A tryptophan stands out on a helix near the C-terminus of the target, an aryl-sulfate sulfotransferase from Alphaproteobacteria (the sequence may be just one domain). The binder facing it is a 125-residue nanobody. All structures and binding outcomes here come from computation, and none is measured.

Target: MRKRSLTISGHRTSIALEPAFWDALERMAASRGLTVPQLIARIDEERAEPNLSSSLRVAILGWALSERL

Starting nanobody: QVQLQESGGGTVQPGGSLKLSCSAAPERSTFINQMGWFRQAPGQEREFVAGINVYNGDAYYADSVKGRFTISRDNAMNAVYLQMNSVKAEDTAVYYCAARALDISGGNYEIKRYWGQGTQVTVSS

Predicted starting complex, target first:
Amino acid sequence: MRKRSLTISGHRTSIALEPAFWDALERMAASRGLTVPQLIARIDEERAEPNLSSSLRVAILGWALSERL
Amino acid sequence: QVQLQESGGGTVQPGGSLKLSCSAAPERSTFINQMGWFRQAPGQEREFVAGINVYNGDAYYADSVKGRFTISRDNAMNAVYLQMNSVKAEDTAVYYCAARALDISGGNYEIKRYWGQGTQVTVSS
């Protein structure tokens, strides 16, 4: 588990994720030309779940496991 | 939602080459993970041509175009290209850009497929 302190939508937030999820967030952000904090902000804005780390893992999983065209 | 816009269609002689482009404009809540091309000839169903996985960069092709067509992606621009070489009469079709994208709006986390309007490619002598 790796913790990062990030500024998300003007607020300091501490987020703990396994290293593989941090790598996947970086890949997902780069695919849109976003920074990791910008990507996290977009996921945070839309989440229905109370736990931000859980929301991030679910979004990463959905994005990474998509079927071929 | 994702807006997809194709360009580069036209007329080409058999054995010639043509390059198609597709640019994507995903909405704020939408994240593309597959992009590629389908085609549809008159009276036929839309068929897969080529795709690329945005996550790992793997390209994949229909058997009918393997070795002749190459898909590539511009990492910075949400754009893909289809290089069509050694074209044949049977490549005549409307070519559609396609994408699969994760939509996270409202916590939905839904994967959907999106289509462009199509660009005509005509292979004629």

Numbering is sequential along each chain, with no antibody scheme. The tryptophan is target W63, and residues not marked as the target's belong to the nanobody. Each mutant is made from the running best and compared with it.

Problem: What do Q34Y and G36I do to CDR1?

Solution: The pair is predicted to be very harmful. Q34 lies against target E67, R68 and L69, and G36 grazes target L69, but the mutant cannot be placed reliably. Either larger side chain may crowd the target's tail.

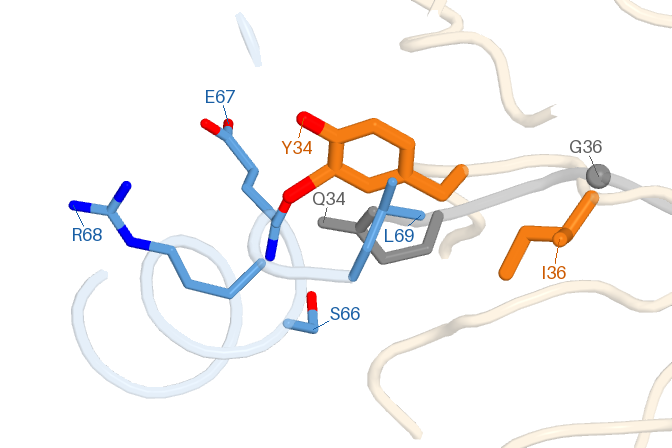
Q34Y and G36I near target S66 to L69, with old side chains gray, new ones orange and target residues blue. Only one of the repeated predictions is pictured each time, with dashes for its possible hydrogen bonds; the description keeps to bonds found in a majority of the models.

Problem: How does Y55A in CDR2 fare with I111V in CDR3?

Solution: Together they are predicted to be helpful. Y55 touches target R27, W63 and A64, whereas alanine keeps only the tryptophan. V111 skims target G62 and S66 as isoleucine did, and P26 gains a backbone hydrogen bond to target R32. Less bulk may ease the fit, though neither mutation is isolated. Both enter the running best.

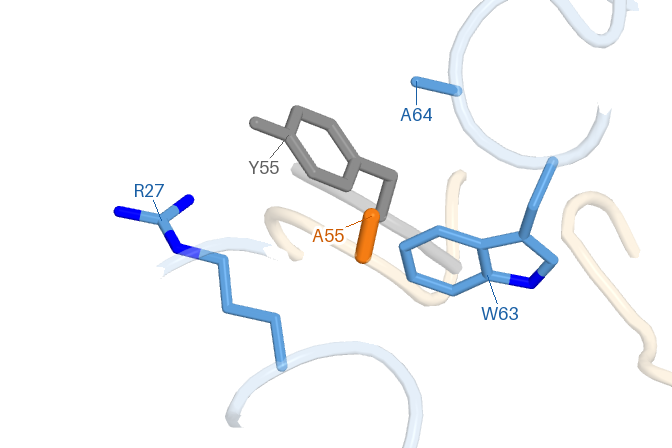
Y55A beside target R27, W63 and A64.

Problem: What follows from S29T in CDR1 and R113S in CDR3?

Solution: This mutant is predicted to be helpful, and both mutations are kept. Threonine, with its extra methyl, rests against target E46, where serine had no steady contact. Position 113 gives up a faint touch on target L69. I104 now reaches target R42, while R100 loses its hydrogen bond to the backbone of target R68. Better packing may explain the joint gain.

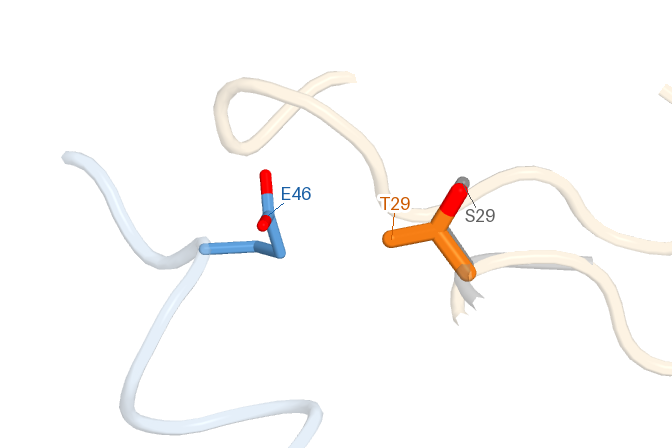
S29T beside target E46.

Problem: What happens with Y60P in CDR2 and G107I in CDR3?

Solution: The combination is predicted to be very harmful. Y60 lies along target R68 and hydrogen-bonds to the backbone of target L69, while proline only brushes the arginine. G106 and position 107 lose their backbone bonds to target E46. Q34 gains a bond to target E67, apparently too little to compensate.

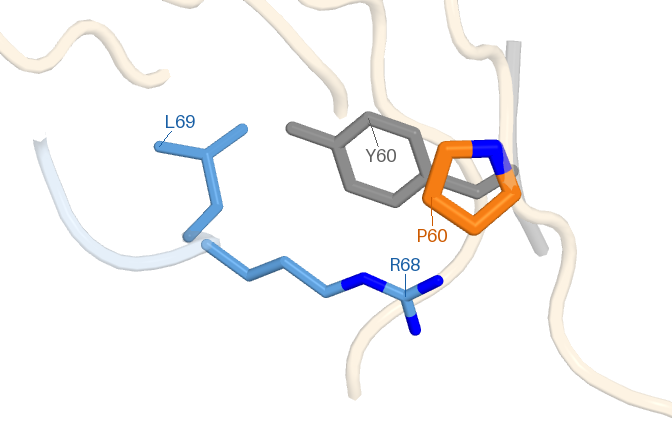
Y60P beside target R68 and L69.

Problem: How do I32M in CDR1 and G106N in CDR3 affect binding?

Solution: They are predicted to be very harmful. Yet position 32 keeps its backbone hydrogen bond to target W63, and position 106 keeps its own to target E46. I104 slips off target R42, which hardly explains so large a drop.

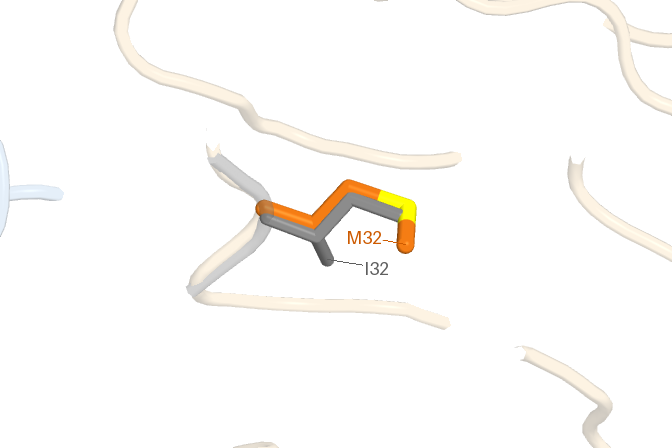
I32M, with no target residue close enough to draw.

Problem: What if G36I accompanies I104R in CDR3?

Solution: The result is predicted to be very harmful. I104 nestles against target R42, I43 and E46, and the mutant has no dependable placement. Arginine may suit that partly nonpolar patch poorly, but G36I, common to this mutant and the Q34Y one, could be responsible.

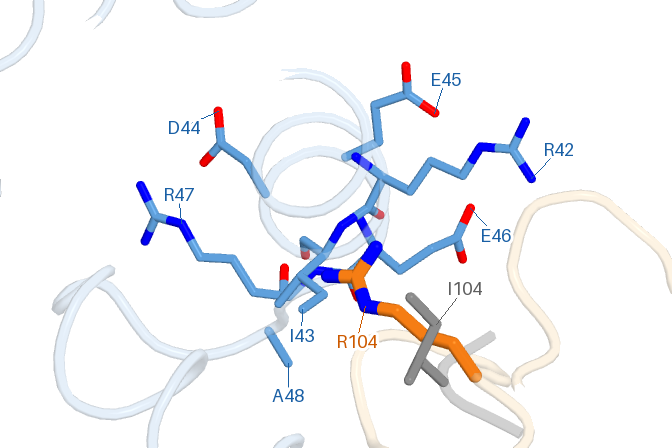
I104R laid onto the earlier pose, near target R42 to A48.

Problem: How does CDR3 respond to A99V and I104F?

Solution: These mutations are predicted to be very harmful. A99 grazes target L69 and I104 meets target R42, I43 and E46, but the mutant's position is too uncertain to read contacts from. Both replacements are nonpolar and larger, so size or shape may be at fault.

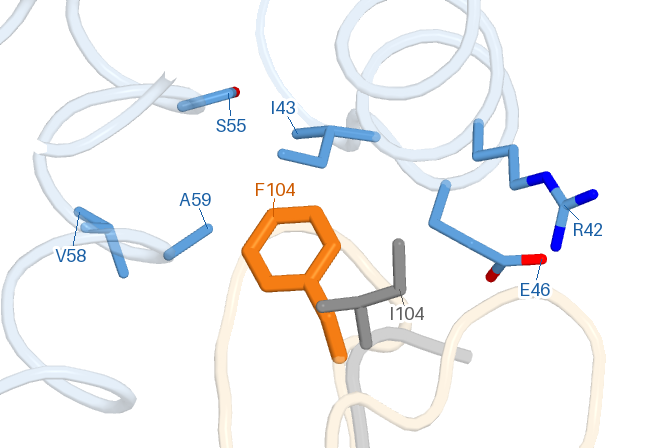
I104F near target R42, I43, E46, V58 and A59.

Problem: What comes of T29N in CDR1 with D58Q in CDR2?

Solution: The pairing is predicted to be very harmful. Q58 bonds to target R68, where aspartate had no steady partner, and Y109 gains bonds to the backbone of target E46 and A48. However, N29 only brushes target E46, and G107 loses its backbone bond there. The original grip on that glutamate may outweigh the additions.

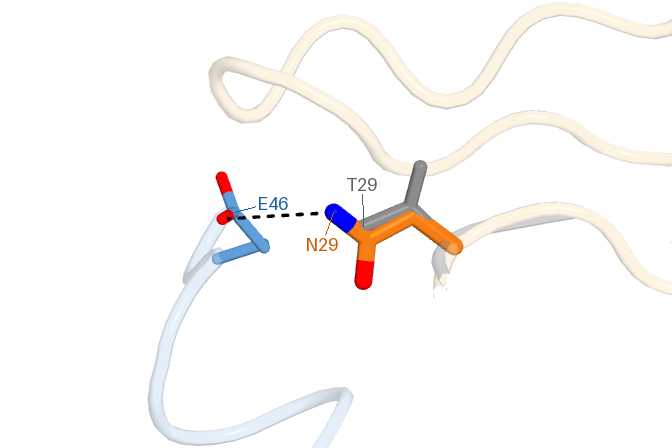
T29N beside target E46.

Problem: What is the effect of T30N in CDR1 and S105D in CDR3?

Solution: The effect is predicted to be very harmful. Position 30 keeps its backbone bond to target R32. Where serine skimmed target E46, aspartate brings a like charge close, and I104 leaves target R42 and I43. Repulsion may displace the loop, although R100 regains its bond to target R68.

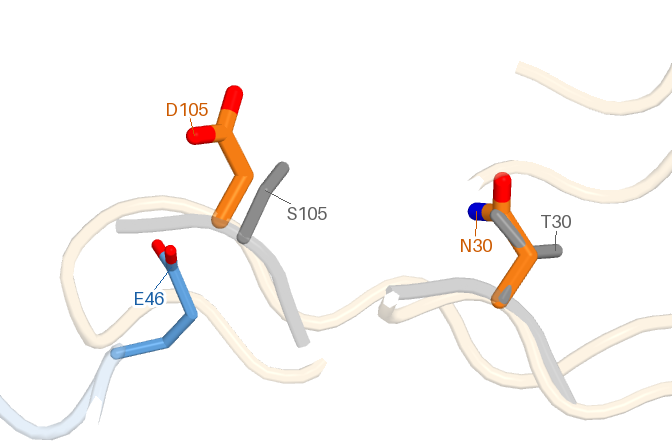
T30N and S105D, with target E46.

Problem: What does G107I do alone?

Solution: It is predicted to be very harmful. Glycine bonds backbone to backbone with target E46, while isoleucine makes no steady contact. G106 also loses its bond to that glutamate, and I104 leaves target R42. The loop probably needs glycine's small size or flexibility, and this mutation could by itself account for the drop seen with Y60P.

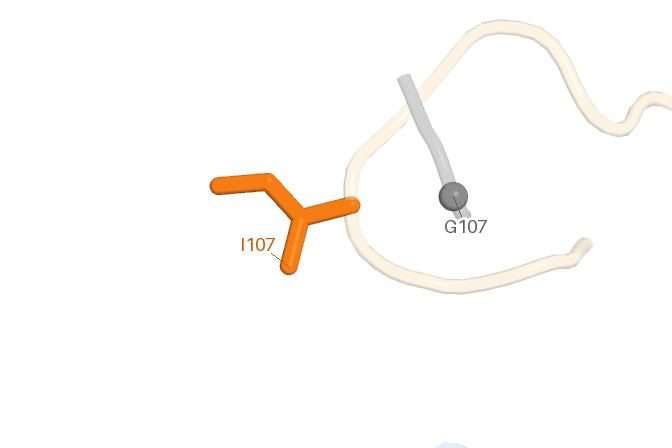
G107I with the old binder laid onto the new pose and no target residue close enough to draw.

Problem: How does D58Y in CDR2 compare?

Solution: This mutation is predicted to be harmless, with no clear benefit, so the running best stands. Tyrosine settles against target R68, which aspartate did not steadily touch. An added contact need not improve a design.

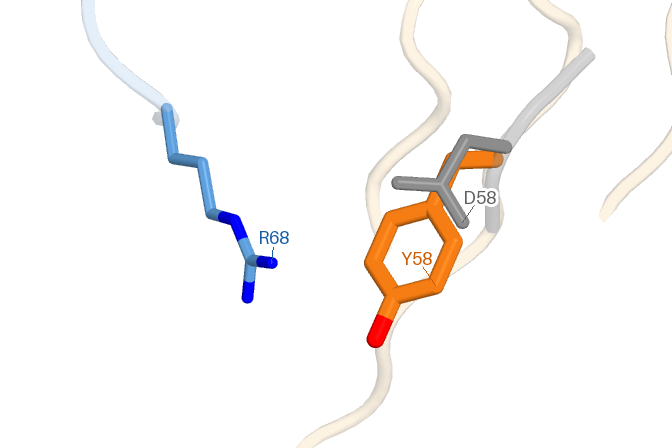
D58Y beside target R68.

Problem: What do I104M and Y109V do to CDR3?

Solution: Jointly they are predicted to be very harmful. I104 covers target R42, I43 and E46, and Y109 covers target V58 and A59, but no trustworthy arrangement emerges for the mutant. Flexible methionine and short valine may fill these surfaces less well.

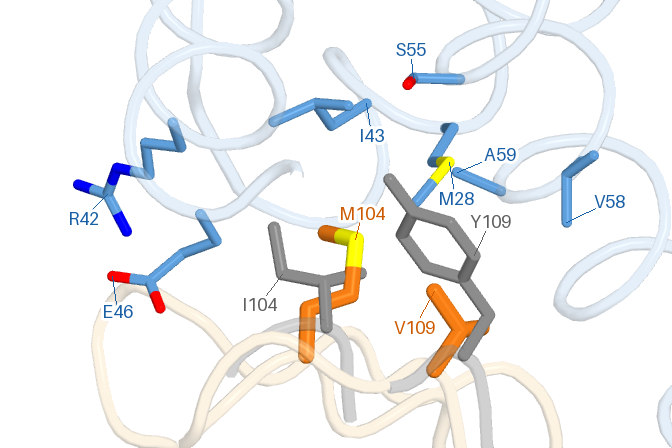
Y109V and I104M laid onto the earlier pose, near target R42, I43, E46, V58 and A59.

Problem: What about N33P in CDR1 with G107A in CDR3?

Solution: The mutant is predicted to be very harmful, and it docks differently. N33 bonds to the backbone of target W63 and touches target W63 and S66. Proline, unable to donate a hydrogen bond, lands on target L65. Position 107 exchanges its bond to target E46 for contact with target E18. Either loss could unseat the nanobody.

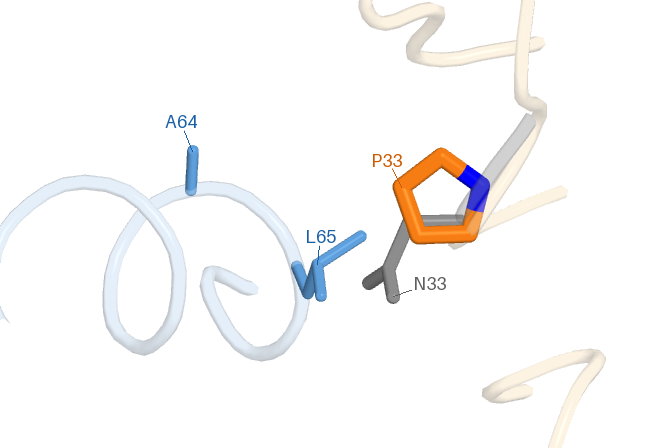
N33P near target A64 and L65, with the old binder laid onto the new pose.

Problem: Where do F31Q in CDR1 and Y109F in CDR3 lead?

Solution: The two are predicted to be very harmful, and the nanobody shifts. F31 sits among target M28, R32, L39 and R42, whereas glutamine finds no steady partner. Position 109 moves from target V58 and A59 to target A20, F21, A24 and I60, while P26 and E27 release target R32. Losing a nonpolar anchor is a plausible cause, though Y109F may contribute.

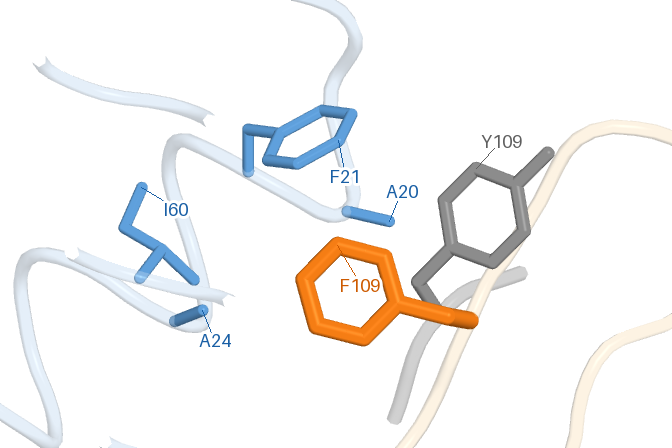
Y109F near target A20, F21, A24 and I60, with the old binder laid onto the new pose.

Problem: What does Q34A change in CDR1?

Solution: Alanine is predicted to be helpful and joins the running best. It keeps glutamine's contacts with target R68 and L69 but gives up target E67, which N33 now touches and whose backbone bonds to N53. R100 reaches target S66, while F48 leaves target L69. A small side chain seems to let the tail settle, consistent with the earlier Q34Y mutant.

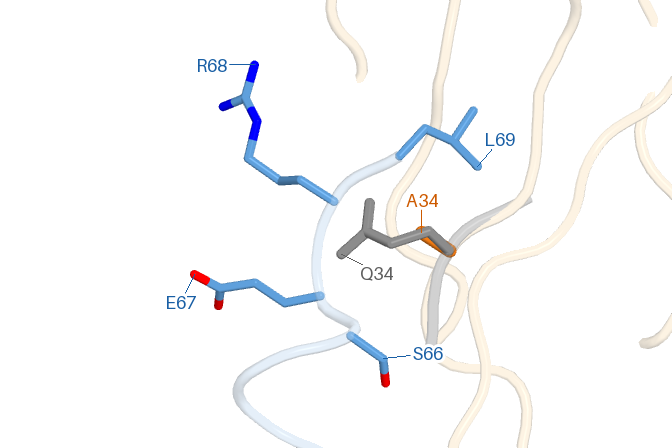
Q34A beside target S66 to L69.

Problem: How do T29G in CDR1 and S105R in CDR3 fare?

Solution: They are predicted to be very harmful. Glycine loses threonine's contact with target E46, and R28 loses its backbone bond to target R42. Despite its opposite charge, R105 only skims target E46, as serine did. A loosened CDR1 may be the reason.

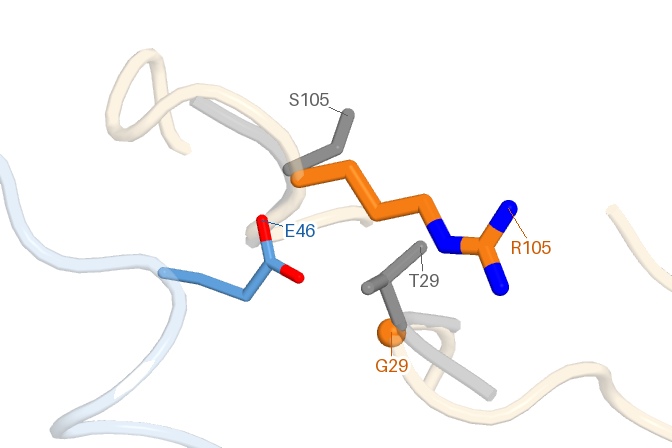
T29G and S105R beside target E46.

The best design overall carries S29T, Q34A, Y55A, I111V and R113S. It is predicted to bind far better than the starting nanobody, with a confidently modelled interface.

Final nanobody: QVQLQESGGGTVQPGGSLKLSCSAAPERTTFINAMGWFRQAPGQEREFVAGINVANGDAYYADSVKGRFTISRDNAMNAVYLQMNSVKAEDTAVYYCAARALDISGGNYEVKSYWGQGTQVTVSS

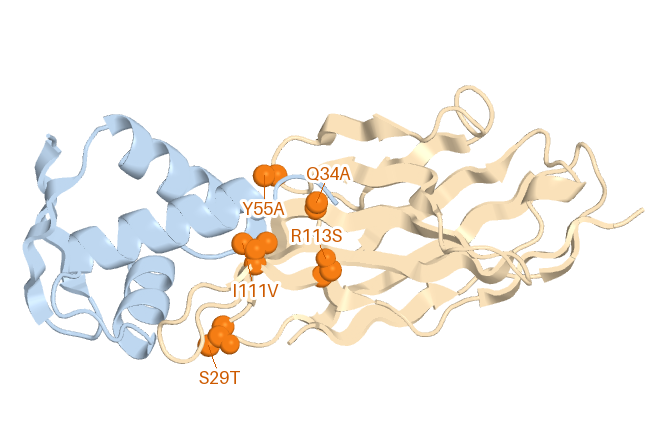
The final complex, with the target pale blue, the nanobody pale orange and side chains that differ from the start as orange spheres.

The predictions favor a binder that holds this target through close packing and backbone hydrogen bonds. In CDR1, that means aromatic F31 against target M28 and L39, backbone bonds to target R32, the R28 salt bridge with target E45, and N33 bonding to the backbone of target W63. In CDR3, it means nonpolar L102 beside that tryptophan, I104 against target I43, and Y109 over target V58 and A59. Target E46 appears best served by threonine at 29 and glycines at 106 and 107, and the target's tail by small A34 alongside F38, Y60 and R100.

The models also favor smaller side chains at 55, 111 and 113, and they disfavor bulk at 34, 36 and 107, charge at 105 and replacement of I104. Of these preferences, only those for alanine at 34 and against isoleucine at 107 rest on single mutations; the others are inferred from pairs.